The target was a DUF4287 domain-containing protein from Bacteroidota, and the sequence used may represent just one domain of it. Its site combined a helical surface with the loops at either end of the chain. The binder was an antibody Fv, numbered sequentially along each chain.

Target sequence: MNKINLTAYYATIKKKTGKTPGDFKTLAITKGYFENGILKPTIKAAEVIAWLKADFGLGHGHSLAIYHSLKEDVGQA

Starting binder: VH: EVQLQQSGAELVKPGASVKLSCTASGFTITDYNIHWVKQRPEQGLEWIGRINTSDGETRYDPKFQGKATITADTSSNSAYLQVSSLTSEDTAVYYCARLSFPSVRMDYWGQGTSVTVSS VL: DIQMTQTTSSLSASLGDRVTISCRASQDIRDILNWYQQKPDGTVKLLIYYADLLQSGVPSRFSGSGSGTDYSLTISNLEQEDVATYFCQQVRRLPLTFGGGTKLEIK

Structure prediction before any mutation:
């Protein structure tokens, strides 16, 4: 999947979970993953992916799309 | 099944231009950004630039601005790198790679094209 | 620009060893770091992305770690096929930049 399919990914995620990327950010903040408005350096990609798979039943690709939405400054490559 | 097949080796003279091709099979090129990477003999990898193959937007390392031109042709499922005003510094192997987004990884690379600039 | 440094340019080890290859960024890259393997024939393969995620089809003896500016690739139970040069790459900011590479040889 490339970046032109992100809208479709988020639509499928919302259909499956009822949640938007903003909702997942709120959940990640509540889970203690954020400090000073960004993901803590100690919170690794594998941990976030595992959380999303375990708690929301997301596949790997959909979990990566949510992880991407929690990051900043990644979309130019 | 996914492959990027690059054009054959080039022997060219200083001051000329060369146009290298990168043809995708097993995927549609407009679904991925295509990147170009230079490797001089016994040296590391240098990113040249990339093209968004869906809309033709390009980005370059400033060092290659004006030297390199990246294009794509969706009808042939191919991307191209043109290197102009060749000098000995342009002697290198040139790779194309697709970038998988949102994971931001170059998950498939072409086999490389050797360009030798000699007088 | 973000500079990527691999201070060890060449490394020699024995079959079955565990080796660790280091990579340092000139500024925080927030785990947006990939590891690549380039075989002697020039073939390039992705090993690790987002610092610690294993690419599909890559043996689990490869692993990535680190954060901020300091990252590592670990190869456990070294095999003959692991003879290659290993490059890190940051993808946080354009221009994308690679480390200088670490050439791994078997004694």
């Amino acid at each position: 999947m490339n970046k032109i399919n992100l809208t479709a990914y988020y639509a499928t995620i919302k259909k499956k979970t009822g949640k938007t990327p903003g909702d997942f950010k709120t959940l990640a903040i509540t889970k203690g993953y954020f400090e000073n408005g960004i993901l803590k350096p100690t919170i690794k990609a594998a941990e976030v992916i595992a959380w999303l798979k375990a708690d929301f039943g997301l596949g790997h690709g959909h979990s990566l799309a949510i992880y991407h939405s929690l990051k900043e400054d990644v979309g130019q490559a | 099944e996914v492959q990027l097949q690059q054009s054959g080796a080039e022997l060219v003279k200083p001051g000329a231009s060369v146009k290298l091709s990168c043809t995708a099979s097993g995927f549609t090129i407009t679904d991925y950004n295509i990147h170009w990477v230079k490797q001089r003999p016994e040296q590391g990898l240098e990113w040249i630039g990339r093209i968004n193959t869906s809309d033709g937007e390009t980005r370059y390392d400033p060092k290659f601005q004006g030297k390199a031109t990246i294009t794509a042709d969706t009808s042939s499922n191919s991307a191209y790198l043109q290197v102009s005003s060749l000098t000995s510094e342009d002697t290198a192997v040139y790779y194309c790679a697709r970038l998988s987004f949102p994971s931001v990884r170059m998950d498939y690379w072409g086999q490389g094209t050797s360009v030798t600039v000699s007088s | 620009d973000i500079q990527m440094t691999q201070t060890t340019s060449s490394l020699s080890a024995s079959l079955g060893d565990r080796v660790t290859i280091s990579c340092r960024a000139s500024q925080d890259i927030r785990d947006i770091l990939n590891w690549y393997q380039q075989k002697p024939d020039g073939t390039v393969k992705l090993l690790i992305y987002y610092a610690d995620l294993l690419q599909s089809g890559v043996p689990s003896r490869f692993s990535g770690s680190g954060s901020g500016t300091d990252y590592s690739l670990t190869i456990s139970n070294l095999e003959q096929e692991d003879v290659a040069t290993y490059f890190c790459q940051q993808v946080r900011r354009l221009p994308l930049t690679f480390g200088g590479g670490t050439k791994l040889e078997i004694k």

At the outset, heavy-chain CDR-H3 lay against target Leu6, Leu64, Ala65 and His68. The light chain met target Lys44, Ala45, His60, Tyr67 and Asp73, and both chains gathered around the target's C-terminal tail, Val74 to Ala77. All structures and effects described here came from comparing computed models, and none was measured.

## Variant 1: heavy-chain Asp31

The first replacement was heavy-chain p.Asp31Leu in CDR-H1, where the aspartate's backbone hydrogen-bonded to target Asn2. It was predicted to have a neutral influence on binding, so the starting design remained the current lead. Leucine kept the same bond, as one might expect of a contact made through the main chain.

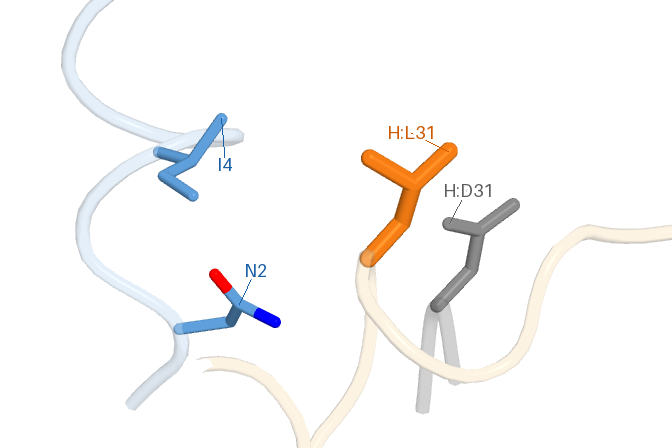
Heavy-chain p.Asp31Leu beside target Asn2 and Ile4, with the old side chain gray, the new one orange and target residues blue. Only one of the repeated predictions is pictured each time, with dashes for its possible hydrogen bonds; the text counts only contacts that most of the models share.

## Variant 2: heavy-chain Pro102

Heavy-chain p.Pro102Ser altered a CDR-H3 proline nestled against target Leu6, Leu64, Ala65 and His68. Once it was made, the predicted interaction was severely undermined, and the variant was dropped. No reliable bound arrangement emerged. Proline offers a compact nonpolar ring and restrains the loop, and serine probably gave up both advantages.

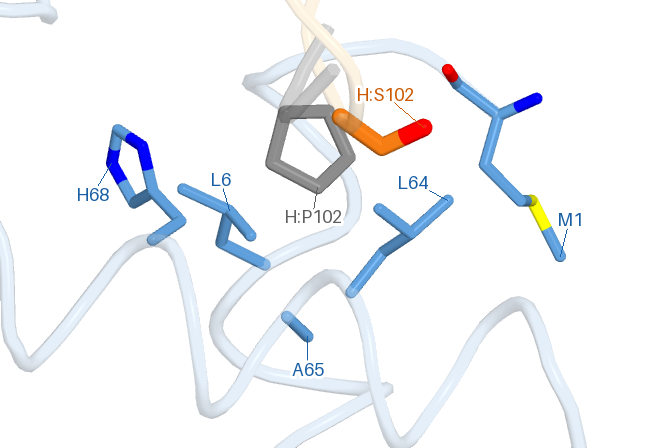
Heavy-chain p.Pro102Ser laid onto the earlier design's pose, with target Leu6, Leu64, Ala65 and His68.

## Variant 3: heavy-chain Phe101 and light-chain Leu94

This variant combined heavy-chain p.Phe101Gly with light-chain p.Leu94Ser. The phenylalanine had touched target Asn2, Lys3, Leu6, His68 and Gly75, while the CDR-L3 leucine rested on Gln76 and Ala77. Under the pair, the modelled interface became weaker, and neither was kept.

Gly101 only grazed target Leu6, and Ser94 found no stable partner. Heavy-chain His35 also lost its hydrogen bond to target Ala77, and heavy-chain Pro102 its contact with His68. Lost nonpolar packing was the likely cause, though the cost could not be divided between the replacements.

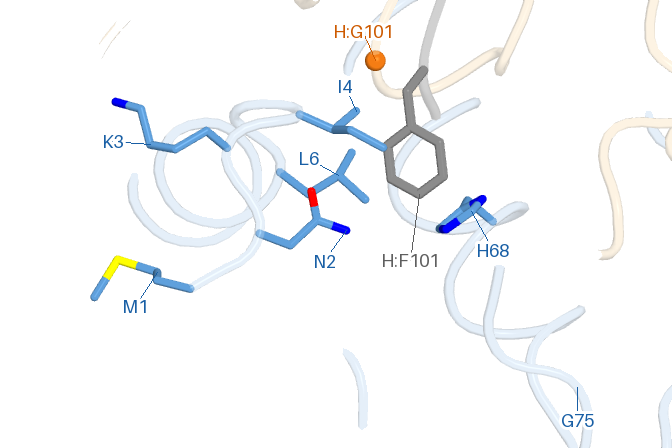
Heavy-chain p.Phe101Gly with target Asn2, Lys3, Leu6, His68 and Gly75.

## Variant 4: heavy-chain Phe101 and light-chain Tyr50

Heavy-chain p.Phe101Met changed the same phenylalanine, accompanied by light-chain p.Tyr50Trp in CDR-L2, where tyrosine lay on target Leu64 and Tyr67. Together they had a neutral predicted influence on binding, and the current lead stood.

Met101 touched target Met1 and His68, while Trp50 added His68 to the tyrosine's partners. Heavy-chain Asp31 gained a main-chain pairing with target Asn2. The even result could have concealed opposing effects.

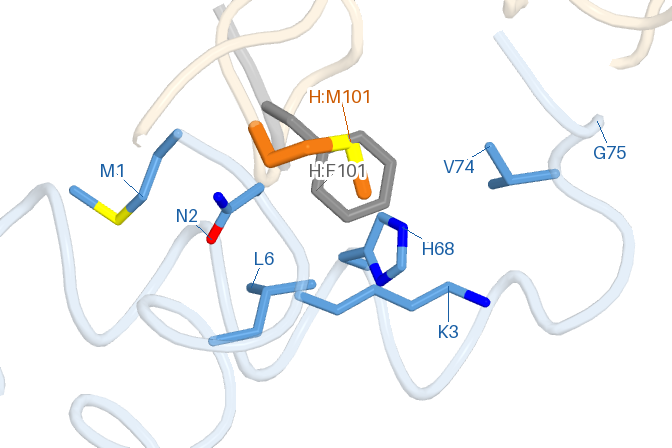
Heavy-chain p.Phe101Met with target Met1, Asn2, Lys3, Leu6 and His68.

## Variant 5: light-chain Leu94

Light-chain p.Leu94Phe enlarged the side chain resting on target Gln76 and Ala77. With this change, the predicted interaction was preserved much as in the current lead, which was retained. Phenylalanine covered the same residues, suggesting that the tail accommodated a larger hydrophobic neighbor without profiting from it.

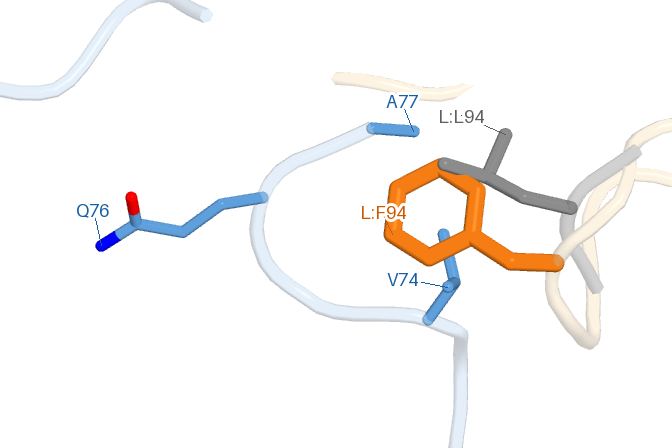
Light-chain p.Leu94Phe near target Val74, Gln76 and Ala77.

## Variant 6: light-chain Tyr50

Light-chain p.Tyr50Leu removed the aromatic ring lying against target Leu64 and Tyr67. The modelled interface became neither stronger nor weaker, and tyrosine stayed.

Leu50 touched target Ala45 and Tyr67. Light-chain Ile32 shifted from target Val74 to Asp73, while heavy-chain Pro102 and Val104 lost touch with His68 and Val74, respectively. The ring appeared dispensable, at least when an aliphatic group still reached target Tyr67.

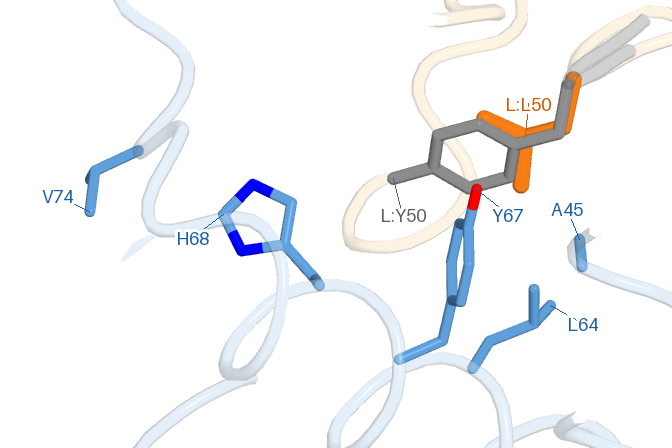
Light-chain p.Tyr50Leu with target Ala45, Leu64, Tyr67, His68 and Val74.

## Variant 7: light-chain Tyr50

Light-chain p.Tyr50Trp was next made alone, again replacing the tyrosine on target Leu64 and Tyr67. It was predicted to disfavor binding and was not adopted.

Tryptophan kept those partners and also reached target His68 and Lys71, so the contacts did not explain the decline. Its bulk may have been awkward here, a cost that heavy-chain Met101 perhaps offset in variant 4.

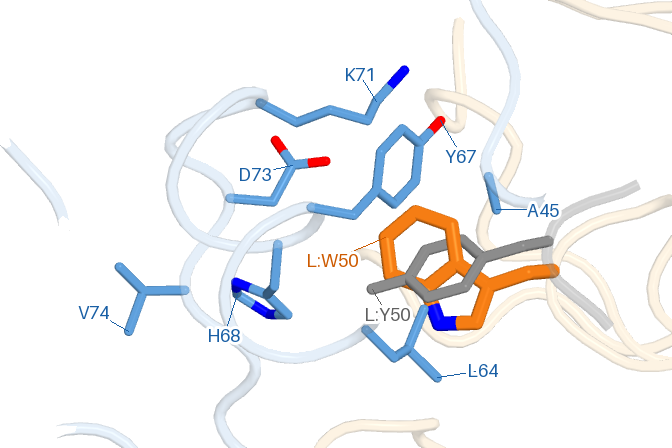
Light-chain p.Tyr50Trp with target Leu64, Tyr67, His68 and Lys71.

## Variant 8: heavy-chain Pro102

Heavy-chain p.Pro102His put an imidazole where proline met target Leu6, Leu64, Ala65 and His68. Once it was made, the computed interaction was undermined, and proline was retained. Histidine touched only target Tyr9, having left the original patch. Taken with serine, this suggested that the largely nonpolar patch suited a compact, rigid residue better than a polar one.

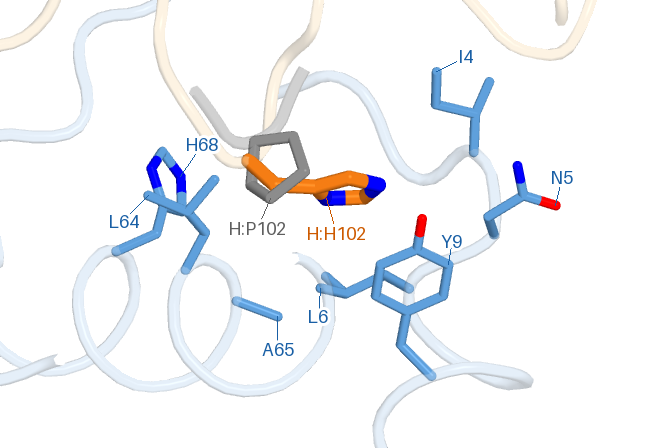
Heavy-chain p.Pro102His with target Leu6, Tyr9, Leu64, Ala65 and His68.

## Variant 9: heavy-chain Leu99

Heavy-chain p.Leu99Ile reshaped a CDR-H3 side chain that contacted target Ala77. Under this replacement, the predicted interface was about as strong as before, leaving the current lead in place. Isoleucine still met Ala77, and light-chain Tyr50 gained a hydrogen bond to target His68. Either isomer apparently gave the small alanine enough nonpolar surface.

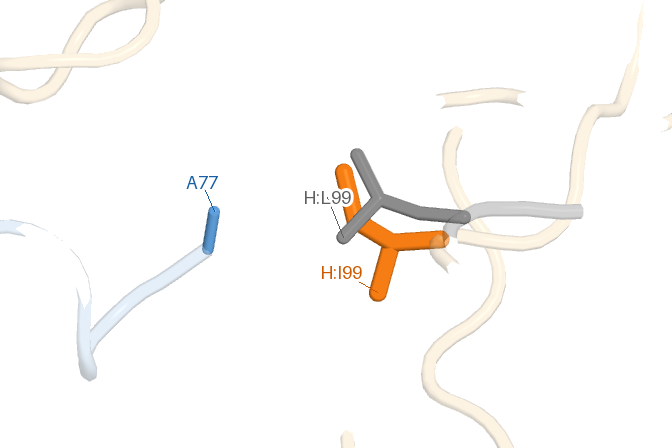
Heavy-chain p.Leu99Ile beside target Ala77.

## Variant 10: heavy-chain Phe101

Heavy-chain p.Phe101Tyr added a hydroxyl to the ring lying among target Asn2, Lys3, Leu6, His68 and Gly75. It was predicted to favor binding, and this variant became the current lead.

Tyr101 packed against target Asn2, Lys3, His68 and Ala77 and hydrogen-bonded to the backbone of Gly75 and Ala77. Its own main chain paired with target Met1, as did that of heavy-chain Asp31 with Asn2. The hydroxyl probably helped by securing the tail's exposed peptide groups while the ring continued to pack.

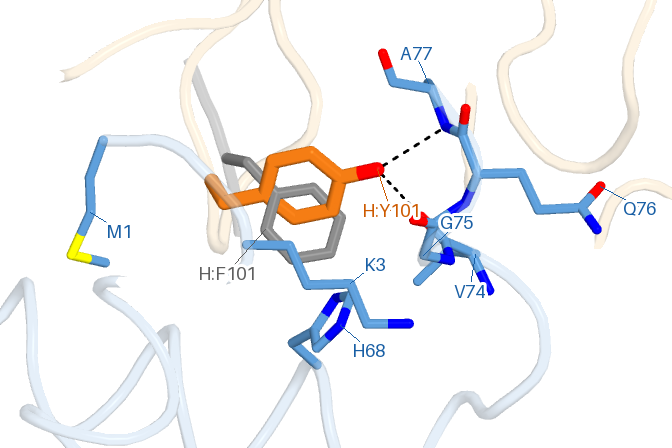
Heavy-chain p.Phe101Tyr with target Met1, Lys3, His68, Gly75 and Ala77.

## Variant 11: heavy-chain Ser100

Heavy-chain p.Ser100Phe replaced a CDR-H3 serine that, in the current lead, hydrogen-bonded to the backbone of target Met1. With it, the predicted interaction was badly undermined, and the variant was discarded. The complex could not be modelled with confidence. A phenyl ring may simply have been too large for the space beside the target's N-terminus.

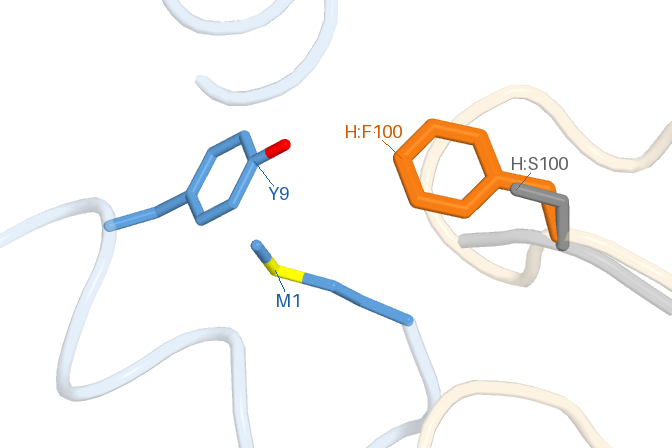
Heavy-chain p.Ser100Phe with target Met1 and Tyr9.

## Variant 12: heavy-chain Arg50

Heavy-chain p.Arg50Trp changed the CDR-H2 arginine that hydrogen-bonded to the backbone of target Gln76. Under it, the modelled interface became far weaker, so arginine stayed. No dependable docking was found. A long, flexible, positive donor suits backbone carbonyls near a C-terminus, and a rigid indole presumably could not take its place.

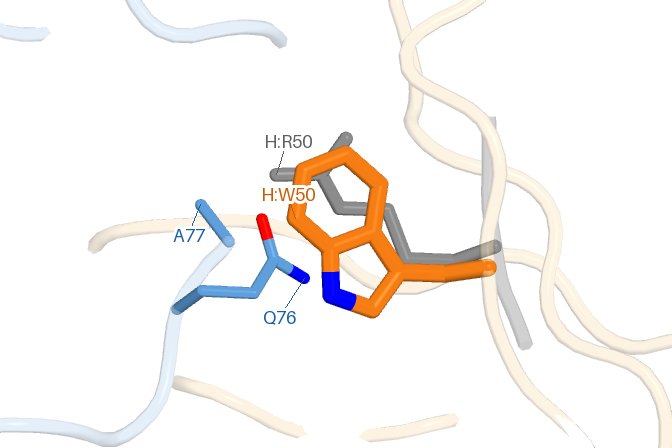
Heavy-chain p.Arg50Trp with target Gln76 and Ala77.

## Variant 13: light-chain Tyr50

Light-chain p.Tyr50Val shortened a side chain that by now touched target Ala45, Leu64 and Tyr67. The replacement favored binding in the prediction and joined heavy-chain Tyr101 in the current lead.

Valine touched only target Tyr67, but the target's N-terminus changed register. Heavy-chain Asp31 paired its backbone with Lys3 and Ile4 instead of Asn2, heavy-chain Tyr32 moved from Met1 to Lys3, and heavy-chain Thr30 lost its bond to Asn2. Less bulk may have let the Fv settle better, although the leucine and tryptophan variants had been made before Tyr101 was present and were not strictly comparable.

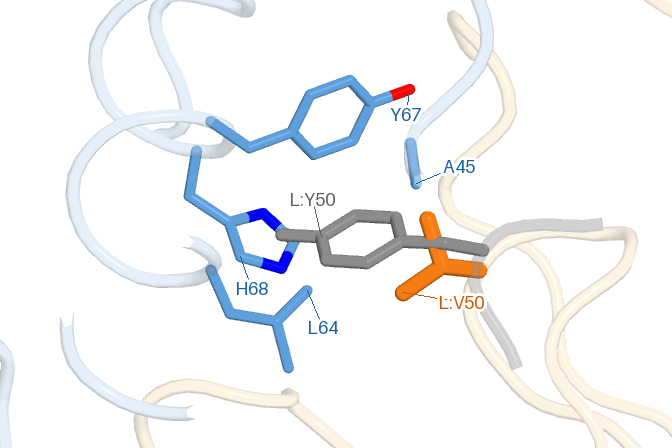
Light-chain p.Tyr50Val with target Ala45, Leu64, Tyr67 and His68.

## Variant 14: heavy-chain Ser100 and light-chain Leu94

Heavy-chain p.Ser100Tyr was paired with light-chain p.Leu94Ala. The serine now lay against target Lys3, and the leucine against Gln76. Once both were made, the predicted interaction was greatly undermined, and neither was carried forward.

No trustworthy complex emerged. Crowding at heavy-chain position 100 would agree with the phenylalanine result, but trimming the leucine could also have contributed.

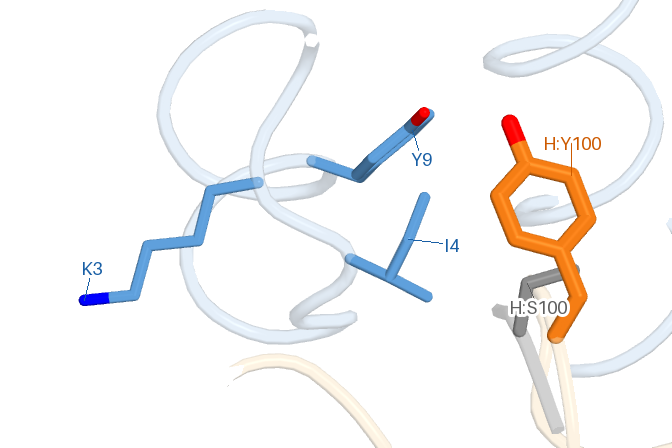
Heavy-chain p.Ser100Tyr with target Lys3, Ile4 and Tyr9.

## Variant 15: heavy-chain Ser100 and Arg105

Heavy-chain p.Ser100Ala came with heavy-chain p.Arg105Gly, also in CDR-H3. The serine touched target Lys3, whereas the arginine had no consistent target contact. Under these replacements, the modelled interface became much stronger, and both entered the current lead.

Ala100 still met target Lys3, and Gly105 made no lasting contact. Heavy-chain Tyr101 and light-chain Ile32 both gained packing on target Val74, giving up a hydrogen bond to Gly75 and a contact with Asp73, respectively. Light-chain Tyr49 came to rest on target Leu64. The smaller residues may have let CDR-H3 seat more snugly, but neither was tested alone.

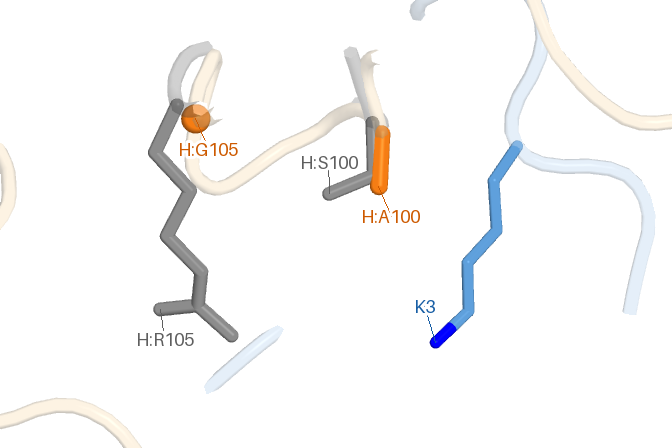
Heavy-chain p.Ser100Ala and p.Arg105Gly, with target Lys3.

## What the target favored

The best design overall carried heavy-chain p.Ser100Ala, p.Phe101Tyr and p.Arg105Gly with light-chain p.Tyr50Val. Its interface was confidently modelled, and its predicted binding was far better than at the start.

Final binder: VH: EVQLQQSGAELVKPGASVKLSCTASGFTITDYNIHWVKQRPEQGLEWIGRINTSDGETRYDPKFQGKATITADTSSNSAYLQVSSLTSEDTAVYYCARLAYPSVGMDYWGQGTSVTVSS VL: DIQMTQTTSSLSASLGDRVTISCRASQDIRDILNWYQQKPDGTVKLLIYVADLLQSGVPSRFSGSGSGTDYSLTISNLEQEDVATYFCQQVRRLPLTFGGGTKLEIK

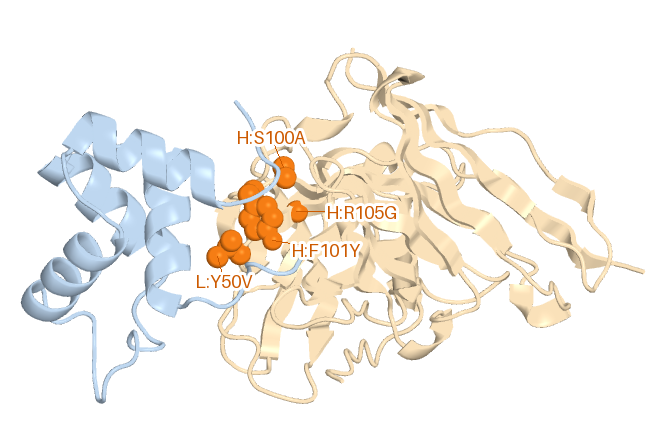
The final complex, with the target pale blue, the binder pale orange and the side chains that differ from the start as orange spheres.

The predictions favored an interface centered on heavy-chain CDR-H3: tyrosine at 101 to bridge the target's N-terminal segment and C-terminal tail, and proline at 102 against target Tyr9, Gly61, Leu64 and Ala65. They preferred a small residue at heavy-chain 100, best as alanine together with glycine at 105. Heavy-chain Arg50 suited the backbone of target Gln76, and valine was the favored residue at light-chain 50, against target Tyr67. Salt bridges from light-chain Asp31 to target Lys44, and from light-chain Arg30 and Arg92 to target Asp73, completed the model but were never tested.

Heavy-chain positions 31 and 99 and light-chain 94 tolerated the hydrophobic replacements tried singly. The predictions argued against aromatics at heavy-chain 100, serine or histidine at heavy-chain 102, tryptophan alone at position 50 of either chain, and stripping back heavy-chain 101 and light-chain 94 together.